Designing a nanobody against an AraC-type arabinose-binding domain

A binder at this site must fit a surface of strands and loops where hydrophobic side chains lie among acidic and basic ones. Covering the hydrophobic groups is generally favorable, but stripping water from their charged neighbors has a cost. The target is an AraC-type arabinose-binding/dimerisation domain-containing protein from Bacilli, and the binder is a nanobody.

Target sequence: MQVISTPYVLNERKKQAGKVFETSKAQVLNIQLKSGESIPDHFADCDVLIIVRSGIVSFTVNDETVELTSESLLHMEPKELHSLTAKEDADVVVVKIK

Starting nanobody: EVQLVESGGGLVQPGGSLRLSCAASGFLASVQMMAWYRQAPGKGRELVAGIAGSGSIAYADSVKGRFTISRDNAKNTLYLQMNSLRPEDTAVYYCAAEAESPVDPNNYEYYWGQGTLVTVSS

Folding the sequences together gives this model.
Amino acid sequence: MQVISTPYVLNERKKQAGKVFETSKAQVLNIQLKSGESIPDHFADCDVLIIVRSGIVSFTVNDETVELTSESLLHMEPKELHSLTAKEDADVVVVKIK
Amino acid sequence: EVQLVESGGGLVQPGGSLRLSCAASGFLASVQMMAWYRQAPGKGRELVAGIAGSGSIAYADSVKGRFTISRDNAKNTLYLQMNSLRPEDTAVYYCAAEAESPVDPNNYEYYWGQGTLVTVSS
Repeated sequence: MQVISTPYVLNERKKQAGKVFETSKAQVLNIQLKSGESIPDHFADCDVLIIVRSGIVSFTVNDETVELTSESLLHMEPKELHSLTAKEDADVVVVKIK
Repeated sequence: EVQLVESGGGLVQPGGSLRLSCAASGFLASVQMMAWYRQAPGKGRELVAGIAGSGSIAYADSVKGRFTISRDNAKNTLYLQMNSLRPEDTAVYYCAAEAESPVDPNNYEYYWGQGTLVTVSS
């Protein structure tokens, strides 16, 4: 078993986005954004699950915008264009299912 | 140090064509995506076309069927062939890469070129 560290970084940076874990079957990213920061439009070629650990994040997927908190998950299909903006300082886990 | 340099922009009449090039210098590790974005006056920057690290390609709906993205790995160059250009395509076009940071290899960063202007006007 492996404990994967995802320390809080927003005292030092406005934005952090990177891979924290990877196997042949999955890639996991941690995204931390200060309020008002965003990730530009992009896509993945696999199914994606979004988990908000804290804060509020606005996701735009194919021109439809939804608001996520820690009480909901978002699933995206392969090749769906998406962007996100933090409405509050946010901590997000992204799971790419290969 | 990674640098992305765009070229091929210019003035073209509606219905015309342009081919944009983006030369990458330096080394990009674990590239998640290379893409073309554009920004029209008074608007936000939008993705036009992208190639994922897997080779999968996506286009904005507004350019599907008119624009073609491609990459020449031997020349480390990204291309955008733009056909059937419209006045609405007028924008500064940016080449971008999402890749591992050279100073923190588990952190992904966006690397941007300086942009090349495309003007579609009669």

All structures and verdicts on binding come from computation, not measurement. Numbering is sequential along each chain and follows no antibody scheme. Residues belong to the binder unless marked as the target's. Each trial modifies the template, the best design so far, and is compared with it.

At the start, M33 in CDR1 and A52 and A58 in CDR2 rest against target F43, while framework residues Y37 and L47 meet the same target loop. In CDR3, N106 and Y108 pair backbone to backbone with target K19 and A17.

1. Predicted affinity after I51T stands below that of the template. I51 in CDR2 only grazes target F43, and the variant cannot be placed reliably on the target. Isoleucine may support the loop's fold, but the contacts do not settle this.

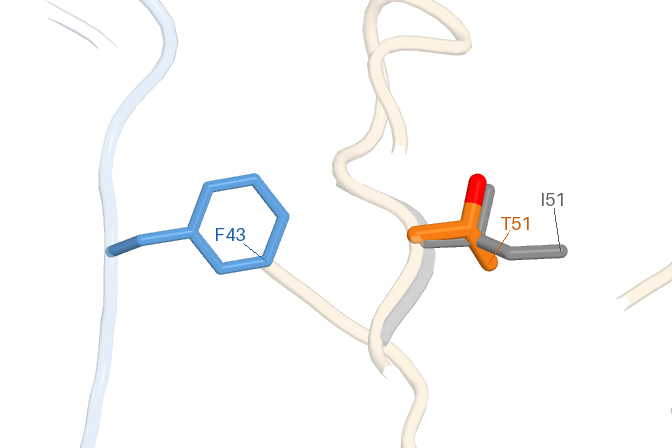
I51T beside target F43, with the old side chain gray, the new one orange and the target blue. The close-ups each come from a single predicted structure, whose polar contacts are dashed; only those that persist from model to model count as bonds in the text.

2. Together, A58G, D104S and Y108W push predicted binding downward. In the template, A58 meets target F43, D104 brushes target R13 and Q16, and Y108 lies against target G18, K19 and L29. The variant has no dependable bound structure, and no mutation can be singled out.

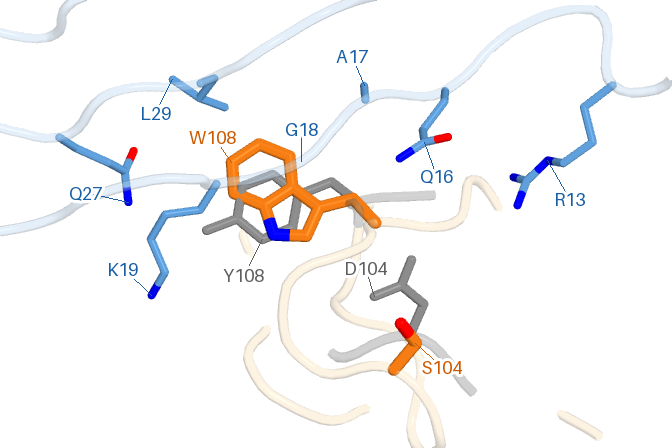
Y108W and D104S with target R13, Q16, K19 and L29.

3. Under I51F, Y59M and E98T, modelled affinity goes down. The original residues make only glancing contact with target F43, L81 and H42, respectively. How the variant docks is uncertain, leaving the loss unexplained.

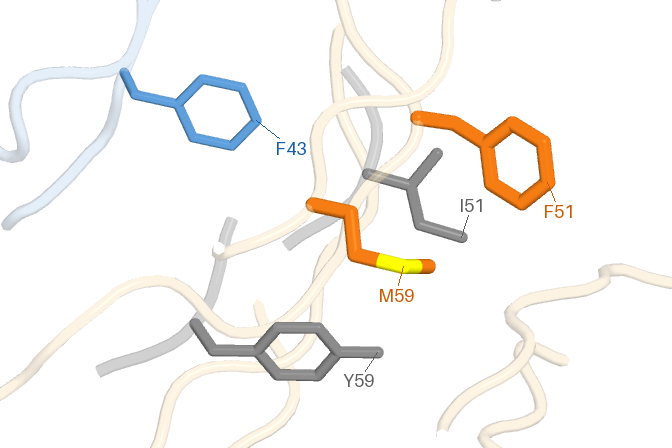
I51F and Y59M with target F43.

4. The binder is changed by D104R, and what follows is stronger predicted binding. Where aspartate skimmed target R13, arginine settles against it despite their like charges. Guanidinium groups can stack, which may offset the repulsion. Nearby in CDR3, N106 gains packing with target K19, while N107 loses its hydrogen bond to target A17. This variant becomes the template.

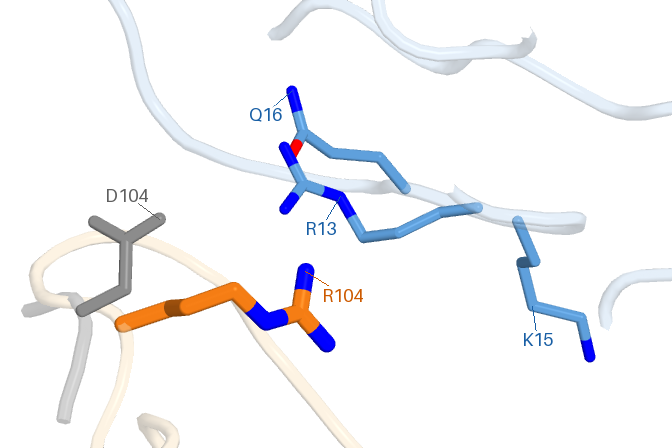
D104R with target R13, K15 and Q16.

5. If you make A52L and S56V, predicted binding goes up sharply. Leucine keeps alanine's contact with target F43 and extends to target A44 and D45. Valine keeps serine's contact with target D45 and adds target K79, while Y110 gains a hydrogen bond to target H42. The larger nonpolar side chains probably cover these loops more fully. Both mutations are carried forward.

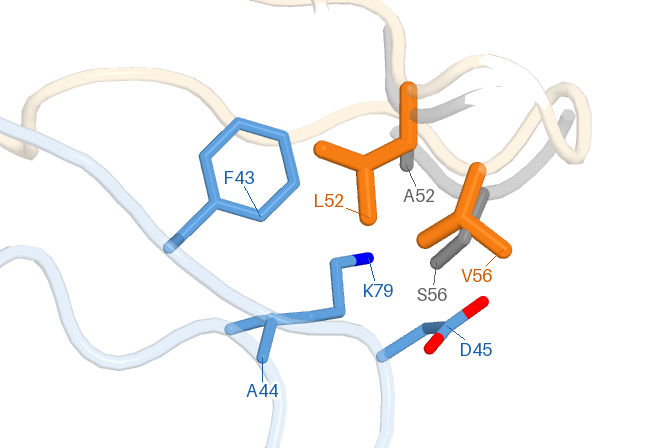
S56V and A52L with target F43, A44, D45 and K79.

6. Computed affinity after R104E, N107S and Y108R stands far below the template's. E104 scarcely reaches target R13 despite its opposite charge. R108 gives up the ring's packing with target G18 and K19 and brings positive charge near target K96. New hydrogen bonds, from S107 to target Q16 and R108 to target Q27, apparently cannot compensate.

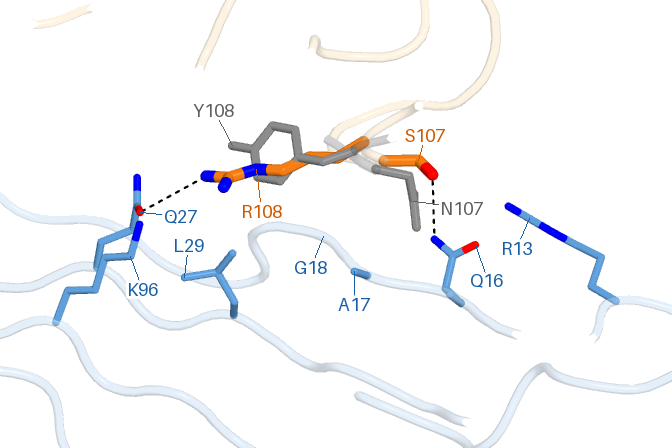
Y108R and N107S with target Q16, Q27, L29 and K96.

7. V56L and A58V push predicted binding steeply downward. Both side chains gain neighbors, L56 reaching target F43 and V58 target L81, but the I57 backbone loses its hydrogen bond to target K79. The new shapes may nudge CDR2 out of position.

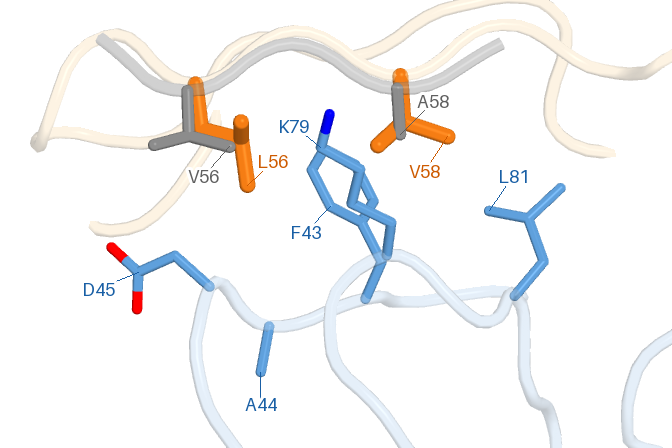
V56L and A58V with target F43, K79 and L81.

8. Under E98L, N107V and Y110F, expected affinity goes up. E98 and Y110 both hydrogen-bonded to target H42, whereas L98 has no lasting target contact and F110 retains only the packing with target P40. V107 meets target Q16 as asparagine did. Contacts also disappear elsewhere, so they do not explain the gain, though less polar groups may cost less to dehydrate. All three CDR3 mutations enter the template.

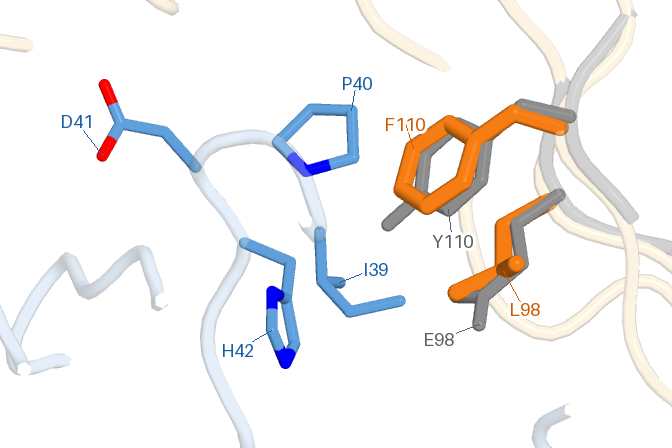
Y110F and E98L with target P40 and H42.

9. The binder receives L52V and R104L, with no net effect on predicted binding. V52 loses target A44, and L104 stays against target R13 but lacks the hydrogen bond that arginine now makes to target Q16. Added contact between A58 and target K79 may compensate. The template is unchanged.

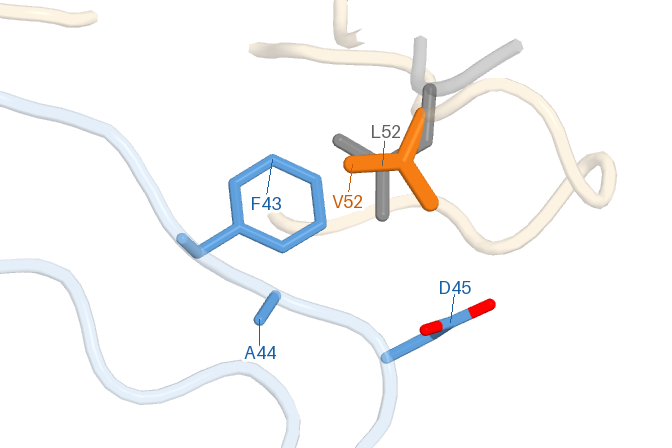
L52V with target F43, A44 and D45.

10. If you make L52V, N106Q and F110L, modelled binding goes down. V52 again loses target A44, and Q106 keeps only its backbone bond to target K19. L110 still meets target P40, but framework W112 no longer does. L52V was tolerated in trial 9, which casts some suspicion on its partners here.

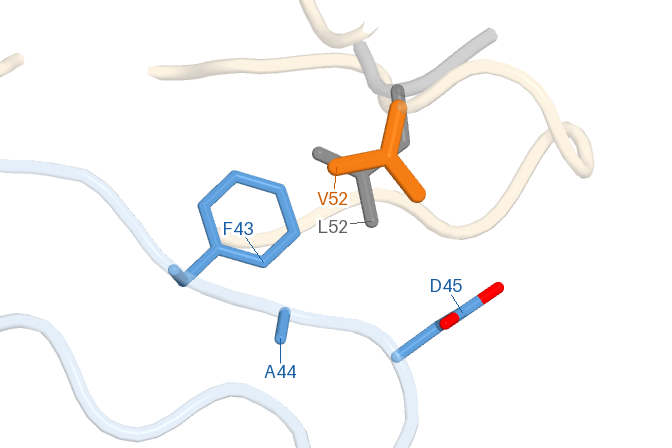
L52V beside target F43, A44 and D45.

11. Predicted affinity after I57W and A58Y stands level with that of the template, which is retained. W57 preserves the backbone bond to target K79, and Y58 touches target L81 as well as F43. Bulk at position 58 is therefore unlikely to explain trial 7 by itself.

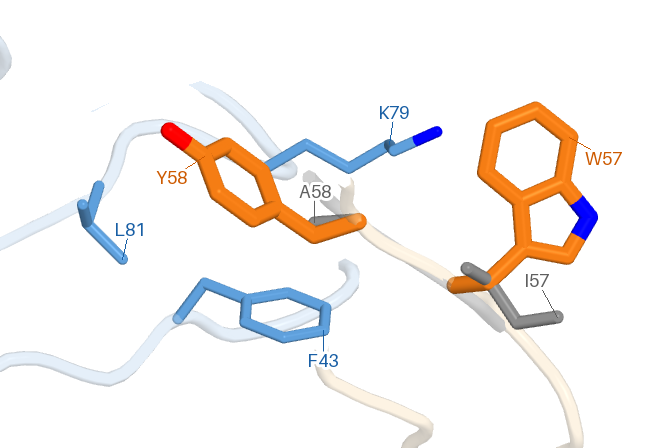
A58Y and I57W with target F43, K79 and L81.

12. M33Q, R104G and N106G push computed binding downward. Q33 keeps methionine's neighbors and adds a hydrogen bond to the backbone of target F43. The glycines, however, surrender side-chain contacts with target R13, Q16 and K19 and may loosen CDR3, although V103 now touches target R13.

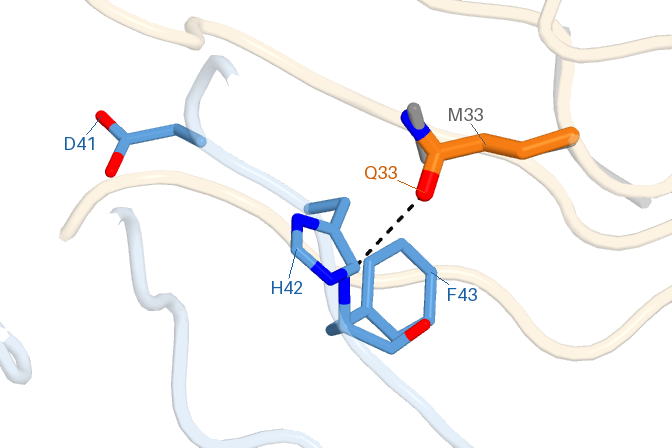
M33Q with target D41, H42 and F43.

13. Under G50S, L52I and N106E, predicted affinity falls sharply. Like glycine, S50 hardly reaches target F43. I52 loses target A44 and D45, E106 loses packing with target K19, and M33 parts from target H42 and F43. The CDR2 mutations plausibly unseat the binder from the loop carrying target F43.

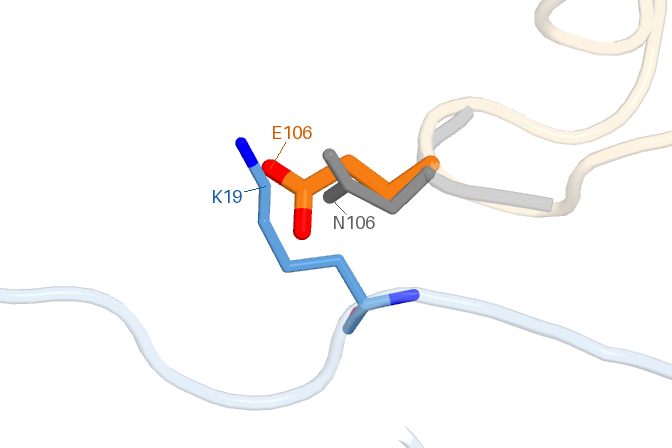
N106E with target K19.

14. The binder is changed by L52Y, and predicted binding is impaired. Tyrosine keeps leucine's neighbors and hydrogen-bonds to the backbone of target F43. Yet M33 loses target H42, L47 loses target D41, and the bond from I57 to target K79 breaks. The ring seems to fit only at the expense of the surrounding interface.

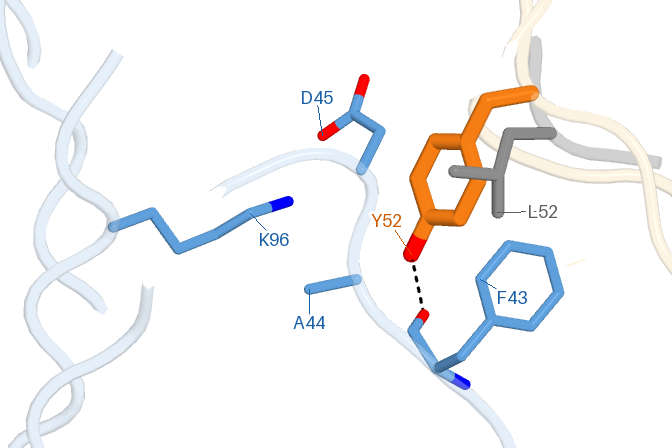
L52Y with target F43, A44, D45 and K96.

15. If you make N106E alone, expected binding stays put, and so does the template. Glutamate preserves both the backbone bond and the packing with target K19. This points to the CDR2 mutations as the likelier cause in trial 13.

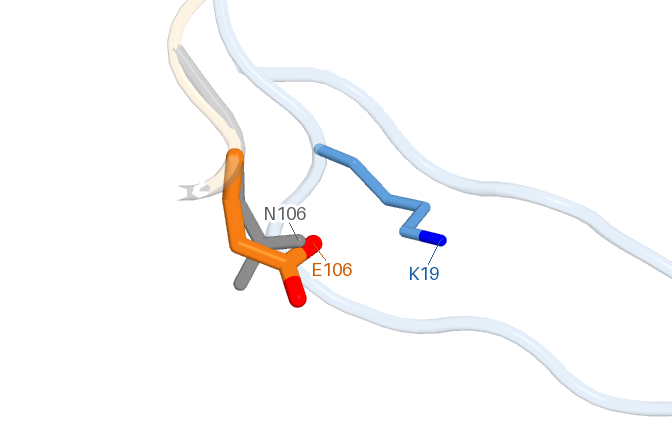
N106E beside target K19.

16. Modelled affinity after N106D stands level with the template's. Aspartate keeps asparagine's contacts and adds a salt bridge to target K19, which perhaps only repays the cost of dehydrating the charges. The mutation is not kept.

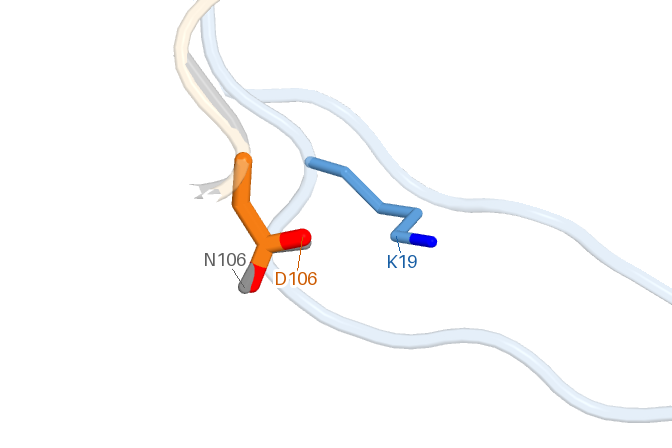
N106D with target K19.

17. G50Y, L52I and Y108V push predicted binding far downward, and no reliable bound arrangement emerges. Tyrosine may crowd the space near target F43, and valine may not span target K19 and L29 as Y108 does, but both ideas are conjecture.

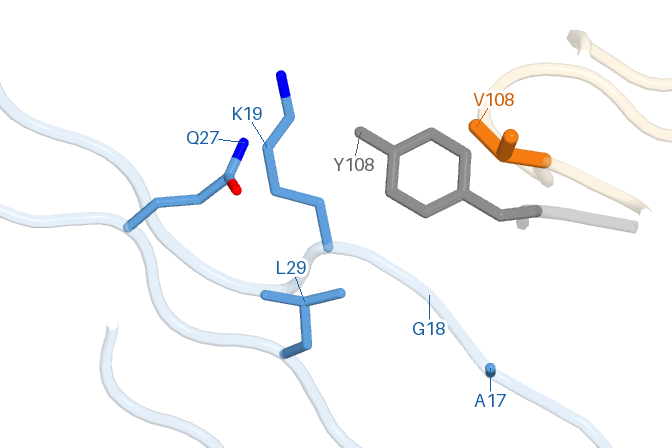
Y108V, with the variant laid onto the template's pose, near target A17, K19 and L29.

18. Under G50L, Y108I and F110Y, computed affinity drops steeply. L50 presses against target F43, while M33 loses target H42 and F43 and L52 loses target A44. I108 keeps its backbone bond but leaves target K19 and L29, and Y110 still meets target P40. Crowding at position 50 and loss of the ring at 108 may both contribute.

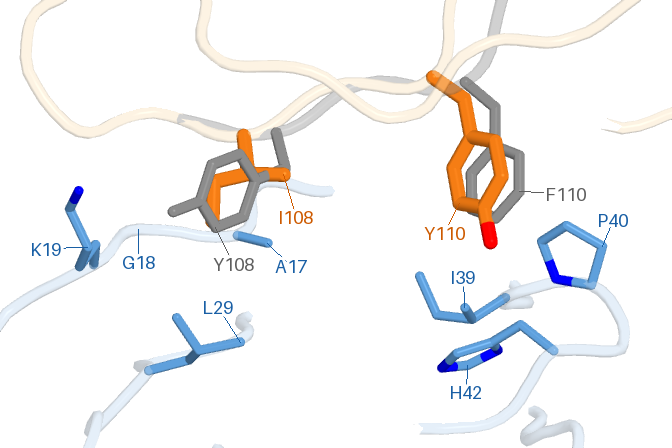
Y108I and F110Y with target K19, L29, P40 and H42.

19. The binder receives S30N and V103R, and no net change in predicted binding follows. Neither position, in CDR1 and CDR3 respectively, holds a persistent target contact before or after. The template stands.

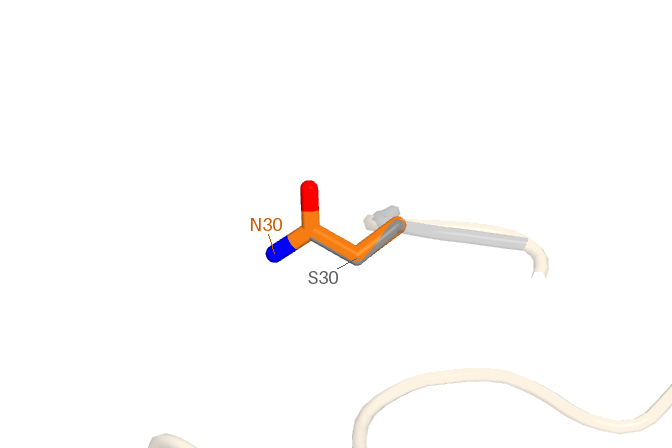
S30N, with no target residue close enough to be drawn.

The best design is the template from trial 8, carrying A52L, S56V, E98L, D104R, N107V and Y110F. Its interface is confidently modelled, and its predicted binding is far stronger than that of the start.

Final nanobody: EVQLVESGGGLVQPGGSLRLSCAASGFLASVQMMAWYRQAPGKGRELVAGILGSGVIAYADSVKGRFTISRDNAKNTLYLQMNSLRPEDTAVYYCAALAESPVRPNVYEFYWGQGTLVTVSS

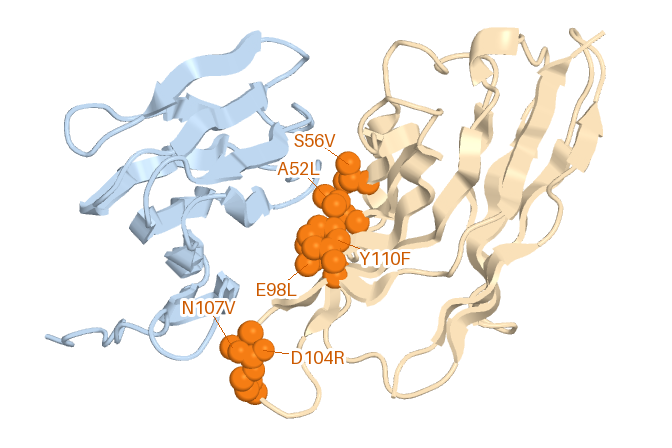
The final complex, with the target pale blue, the binder pale orange and side chains that differ from the start as orange spheres.

The predictions favor medium-sized nonpolar side chains around target F43, D45 and K79: M33, leucine at 52 and valine at 56, with the I57 backbone bond intact. Y37 and S54 add hydrogen bonds to target D41 and D45. Along the target strand, they favor backbone pairing through 106 and 108, tyrosine at 108, and a side chain at 104, such as arginine, that can lie against target R13. Position 106 accepts asparagine, aspartate or glutamate. L98, V107 and F110 are favored as a group, with F110 and W112 covering target P40.

The predictions disfavor threonine at 51 and tyrosine at 52. They also argue against replacing G50 or Y108, though that evidence comes only from combined mutations. An added hydrogen bond or salt bridge does not by itself promise higher predicted affinity, least of all when existing packing is lost.